# Substitutions in a nanobody designed against ThiS

The target is the sulfur carrier protein ThiS from Flexivirga: MTHTYRLNGDARTWQPGITLRQTLTTEGMEGTWFAVALNGAVVPASQWDATAVPPDSELEIIQPCQGG

The starting nanobody, numbered sequentially like the target: QVQLQQSGGGLVQAGGSLRLSCAASGRISSDLQVGWFRQAPGKEREFVGGILWGSGRTTYADSVRGRFTISRDDAKATVYLQMNSLKPEDTAVYYCATLDYFGATTLSDLKIIWGQGTQVTVSS

Folding the sequences together gives this model.
């Protein structure tokens, strides 16, 4: 059985041992000016390498750029 | 709370250079992200580039890549936008902004702090 996680609602293939940093790299999110939440909790960039992404996780990525 | 003070704008001829400064005061963490945005008259504010304070990683919008460079001075808590090879289409009000995770638990807790804006005018 292939496990998944969700990225902004869309299913992705999950791999054992994957970190949040690795997940972001796979999704092309290696830039700046974005925020990430894992299962509803914000994860700062300093923690991405040490944060595991469990199967069935909900990952949210936003690029906040609206003034006011 | 982080506060931002911008400086360095002005009028320059096409092909010229300007350096914008964005001085931050208050708590600065390695997770602070600083972004540069610009807004031309009648247009929506657009991302120019950004830097992650802790790592120094930078990214740029395609329209400025190779011409603009973002750097930081840790001692002065200041981020710079070096703009080279300026074109009339770079004319805009430029804003720096911060995205800070301090004290945030959910995405709705994140706060964007905006600088006051500085005019850059590039004449042909």

Every structure and binding outcome described here is computed, not measured.

Step 1. We begin with R57H in the binder's CDR2, where arginine hydrogen-bonds to the backbone of target E30 and lies near the like-charged target R21. Predicted binding is unchanged. Histidine keeps the hydrogen bond and removes the charge pairing, which apparently costs little. We keep the starting design.

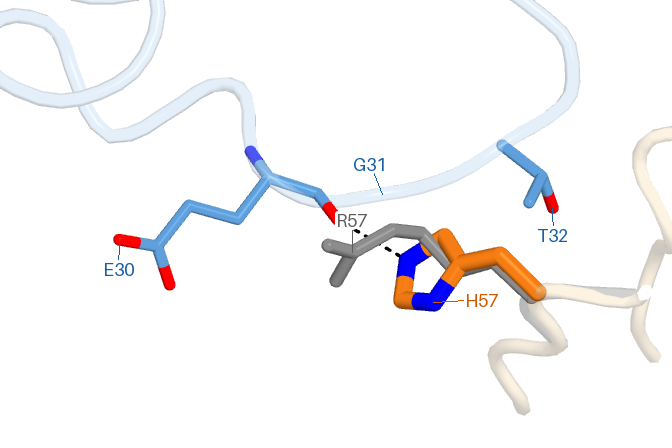
R57H beside target E30, G31 and T32, with the old side chain gray, the new one orange and the target blue, as in all close-ups. In every panel, a dashed line is a polar contact in that particular model; the discussion ignores those that don't recur across predictions.

Step 2. Next comes G35S/Y101F. Binder G35 only grazes target W33, while Y101, in CDR3, hydrogen-bonds to the target's F34 backbone and rests against A35, V42, V43 and P44. Computed binding goes down. Serine reaches W33, but binder Q33 and F47 lose their hold on it, and phenylalanine, lacking a hydroxyl, retains only V42 and P44. Either substitution could be responsible.

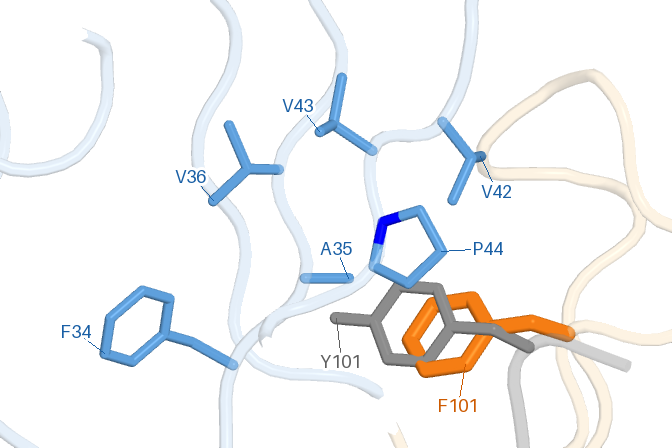
Y101F among target F34, A35, V42, V43 and P44.

Step 3. T58S trims a CDR2 threonine that just brushes target T32. This is predicted to be harmless but brings no gain, so we leave it. Serine makes the same faint contact, suggesting the methyl group does little.

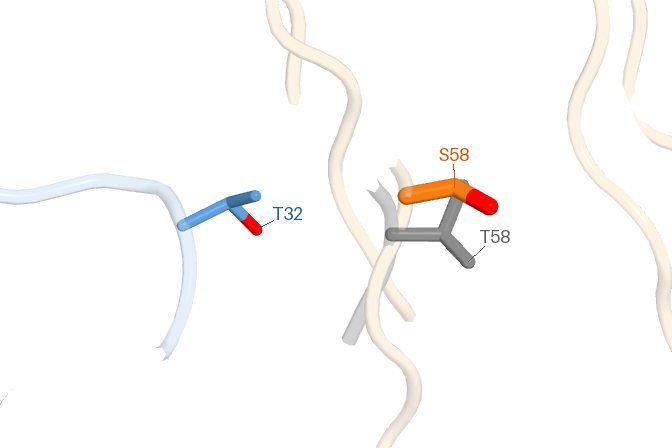
T58S next to target T32.

Step 4. Now consider D31Q/L52I/L107I. Binder D31, in CDR1, touches target P44 and hydrogen-bonds to S46 and the backbone of the A45–S46 helix. L52 leans on target A45, and L107 covers target A35, A37, V42, E60 and I62. Predicted binding is reduced. Glutamine loses the backbone bonds, I52 shifts to T32 and W48, and I107 gives up A35. Aspartate may suit the helix's exposed amides better, though we cannot separate the substitutions.

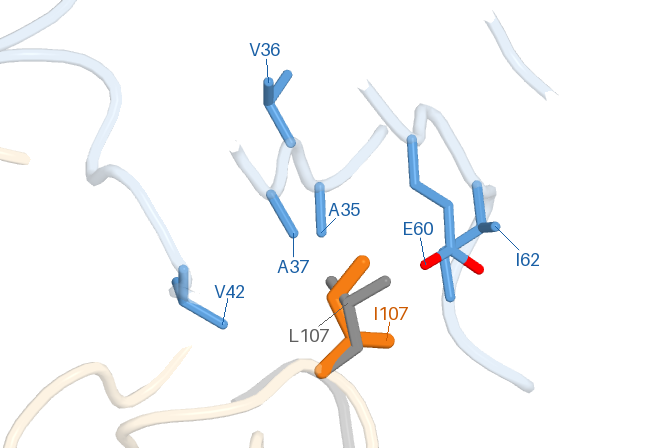
L107I against target A35, A37, V42, E60 and I62.

Step 5. D31R/L110H replaces that same aspartate and a CDR3 leucine touching target V42. Computed binding goes down sharply, and the complex can no longer be modelled reliably. Arginine cannot accept hydrogen bonds as aspartate does, and histidine is a more polar partner for valine, so both are suspects.

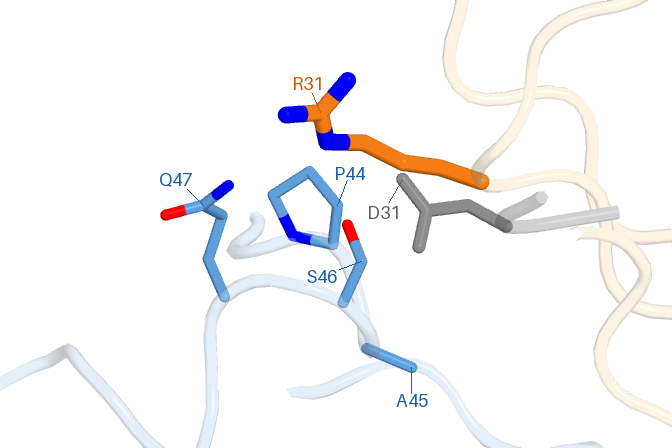
D31R near target P44, A45, S46 and Q47.

Step 6. S30R lengthens a CDR1 residue at the fringe of target S46. Predicted binding is unchanged. Arginine lies more fully against S46, but this edge contact seems to add little, and the starting design remains the best so far.

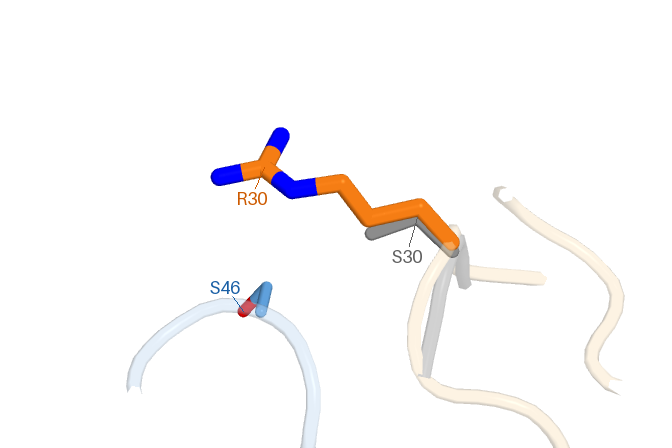
S30R beside target S46.

Step 7. D31I/L52R/K111E changes the aspartate at the target helix, the CDR2 leucine on target A45, and a CDR3 lysine with no lasting contact. Predicted binding is improved, and all three are carried forward. R52 hydrogen-bonds to the target's G31 backbone and lies along T32, F34 and W48. Neither I31 nor E111 holds the target, but binder L32 takes over at P44, A45 and S46. Arginine's long reach and polar tip may explain the gain, although it is not tested alone.

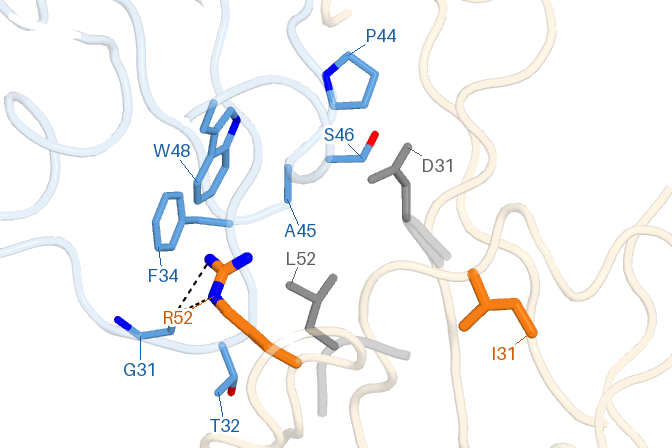
L52R and D31I with target G31, T32, F34, P44, A45, S46 and W48.

Step 8. On this new design we try R57N/Y101H/I112F. Binder R57 now forms a salt bridge with target E30, Y101 touches target V42 and P44, and I112, in CDR3, touches target P64 and C65. The trio is predicted to be very harmful. No dependable complex emerges, so lost charge, weaker nonpolar contact and crowding by phenylalanine are only possibilities.

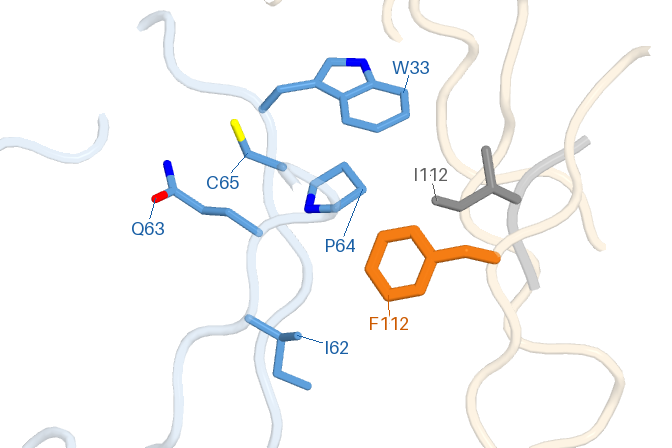
I112F near target W33, I62, P64 and C65.

Step 9. Take V34Q/T59Y/T105K. Binder V34 skims target W33; T59, in CDR2, sits against target G31 and T32 and hydrogen-bonds to T32; and T105, in CDR3, pairs backbones with target V42. Computed binding goes down steeply. Q34 still only skims W33, and K105 keeps the pairing. Tyrosine reaches W33, but the bonds from binder positions 59 and 50 to T32 vanish, hinting that the ring fits this loop poorly.

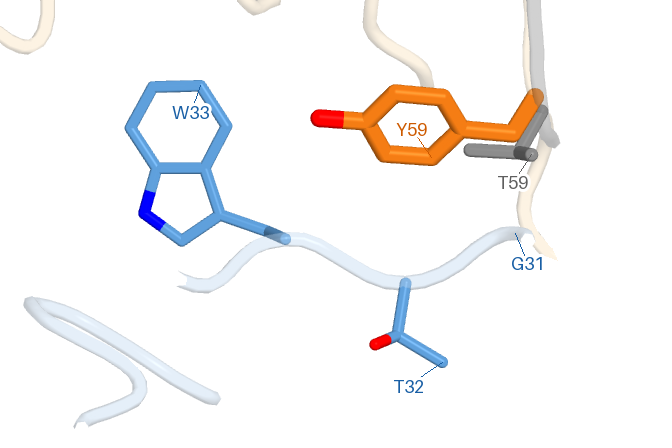
T59Y with target G31, T32 and W33, the old binder laid onto the new pose.

Step 10. Y101P, on its own, replaces the binder tyrosine lying over target V42 and P44. Predicted binding is greatly reduced, with no trustworthy placement of the binder. Proline removes the ring and constrains CDR3, which this particular design apparently cannot absorb.

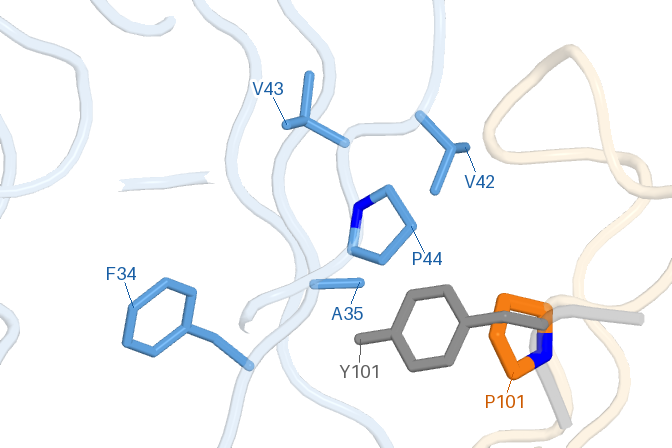
Y101P near target F34, A35, V42, V43 and P44.

Step 11. L32M/L99F alters the CDR1 leucine spanning target P44, A45 and S46 and the CDR3 leucine between target W33 and P64. The pair is predicted to be strongly harmful. Methionine keeps only P44, while phenylalanine trades P64 for F34 and A35. Binder R52 also loses target G31 and T32, so the new shapes may shift the binder away from that loop.

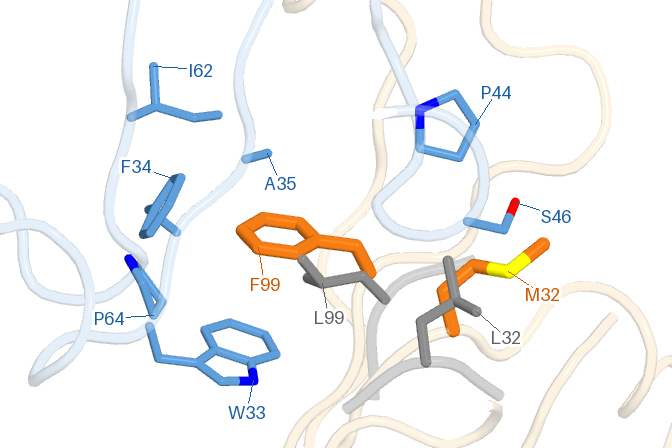
L99F and L32M with target W33, F34, A35, P44, S46 and P64.

Step 12. Y101P/A104V again replaces the tyrosine on target V42 and P44, and enlarges a CDR3 alanine that hardly reaches V42. Computed binding goes far down. The placement is again uncertain, so valine evidently does not compensate for proline.

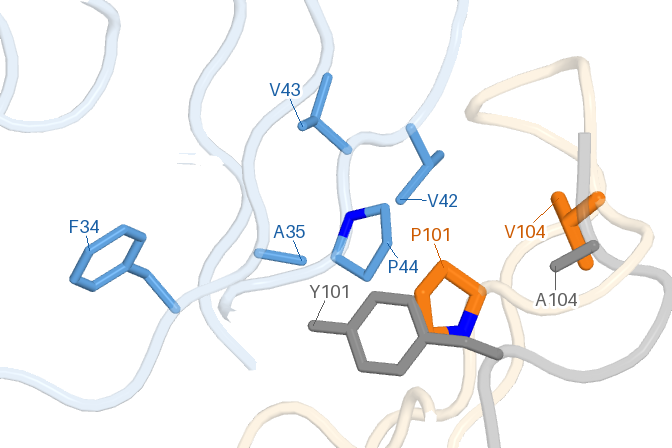
Y101P and A104V near target F34, A35, V42, V43 and P44.

Step 13. F102S removes a CDR3 ring that has no stable contact with the target. Predicted binding is unchanged. Serine makes none either, which probably explains the tie, and the step 7 design stays the best so far.

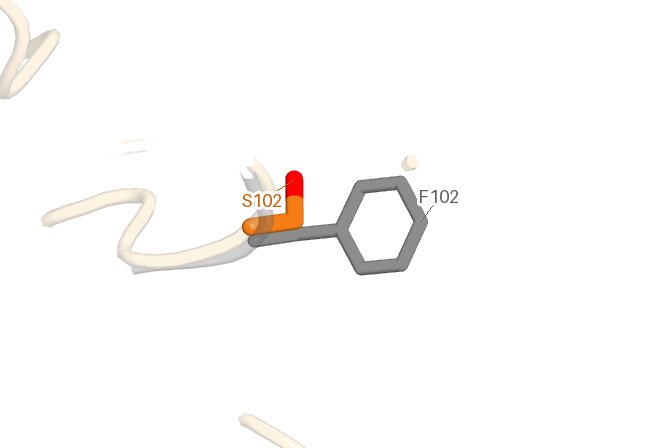
F102S, with no target residue close enough to be drawn.

Step 14. I31D/Y101P restores aspartate in place of the binder's unengaged isoleucine and replaces the tyrosine on target V42 and P44. Computed binding goes up, and we keep both. D31 displaces binder L32 at the helix, touching P44 and hydrogen-bonding to S46, while P101 rests on P44. Binder Q33 regains its bonds to the target's W33 and F34 backbone. Given steps 10 and 12, aspartate seems to supply an anchor that lets proline fit; whether proline itself helps is unknown.

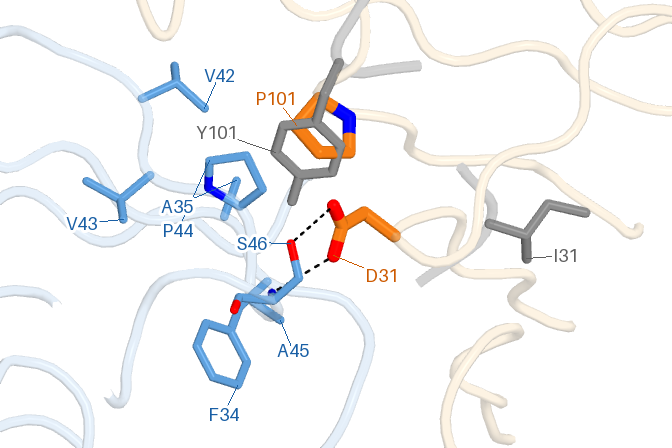
Y101P and I31D with target F34, V42, P44, A45 and S46.

Step 15. D31L/I112V exchanges the aspartate bonded to target S46 and shortens the binder isoleucine touching target W33 and P64. Predicted binding is heavily reduced, and no credible complex forms. Leucine's side chain cannot hydrogen-bond, which fits the idea that P101 needs that anchor, though the smaller valine may contribute.

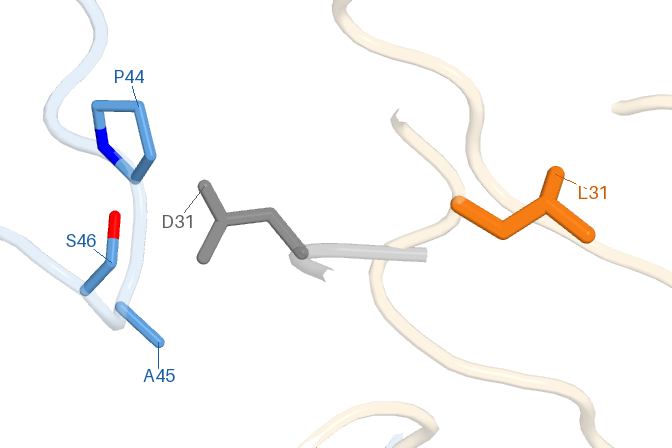
D31L near target P44, A45 and S46, the variant laid onto the earlier design's pose.

Step 16. In I51L/L107Y, the CDR2 isoleucine only brushes target T32, whereas the leucine covers target A35, A37, V42, E60 and I62. The combination is predicted to be harmful. L51 stays marginal, but tyrosine retains only I62. Its ring probably fits this largely nonpolar strand surface less well than leucine.

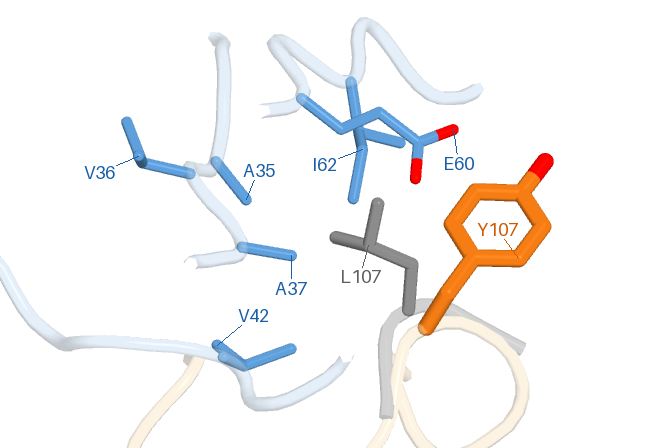
L107Y against target A35, A37, V42, E60 and I62.

Step 17. I51G/R52Q changes that same isoleucine and the binder arginine that bonds to the target's G31 backbone and touches W48. Computed binding goes down a long way. Glutamine makes only glancing contacts and loses the bond. It may be too short, or glycine may loosen CDR2.

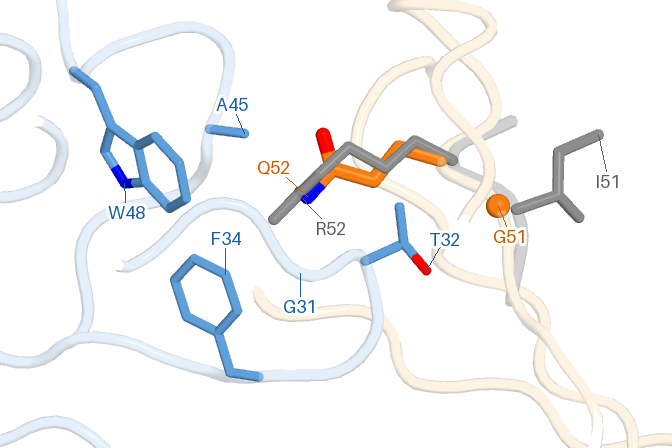
R52Q and I51G with target G31, T32, F34, A45 and W48.

Step 18. We return to F102S, now on the step 14 design, where the binder's phenylalanine still has no lasting target contact. Predicted binding is improved, and serine is kept. It settles against target P44, while binder R52 lets go of target W48. The contrast with step 13 suggests that serine's benefit depends on P101, D31 or both.

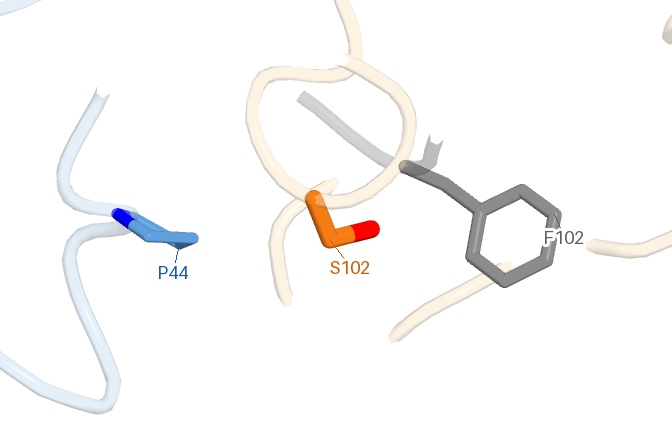
F102S beside target P44.

The best design overall comes from step 18. It differs from the start by L52R/Y101P/F102S/K111E, its predicted binding is greatly improved, and its interface is modelled with confidence.

Its sequence is: QVQLQQSGGGLVQAGGSLRLSCAASGRISSDLQVGWFRQAPGKEREFVGGIRWGSGRTTYADSVRGRFTISRDDAKATVYLQMNSLKPEDTAVYYCATLDPSGATTLSDLEIIWGQGTQVTVSS

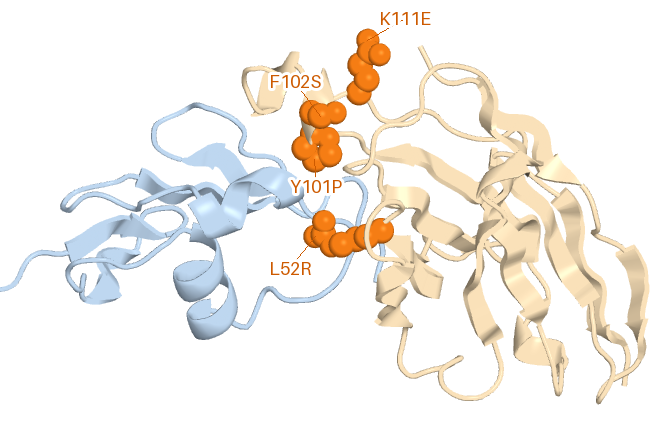
The final complex, with the target pale blue, the binder pale orange and side chains that differ from the start as orange spheres.

So what does ThiS want? The predictions favor a nonpolar cradle for its W33, formed by binder F37, F47, A97, L99 and I112, with binder Q33 bonding to the adjacent target backbone. They favor leucine at binder 107 on the target's strands, beside the backbone pairing of binder T105 with target V42. At the target's E30–T32 loop, they favor hydrogen-bond donors: a long arginine at binder 52, a compact threonine at 59, and arginine or histidine at 57. Around target P44 and the helix that follows, they favor aspartate at binder 31 together with proline at 101 and a small serine at 102.

The predictions argue against proline at 101 without that aspartate. More tentatively, since these come in combined substitutions, they also argue against aromatic rings at binder 59, 99, 107 and 112, and against shortening R52.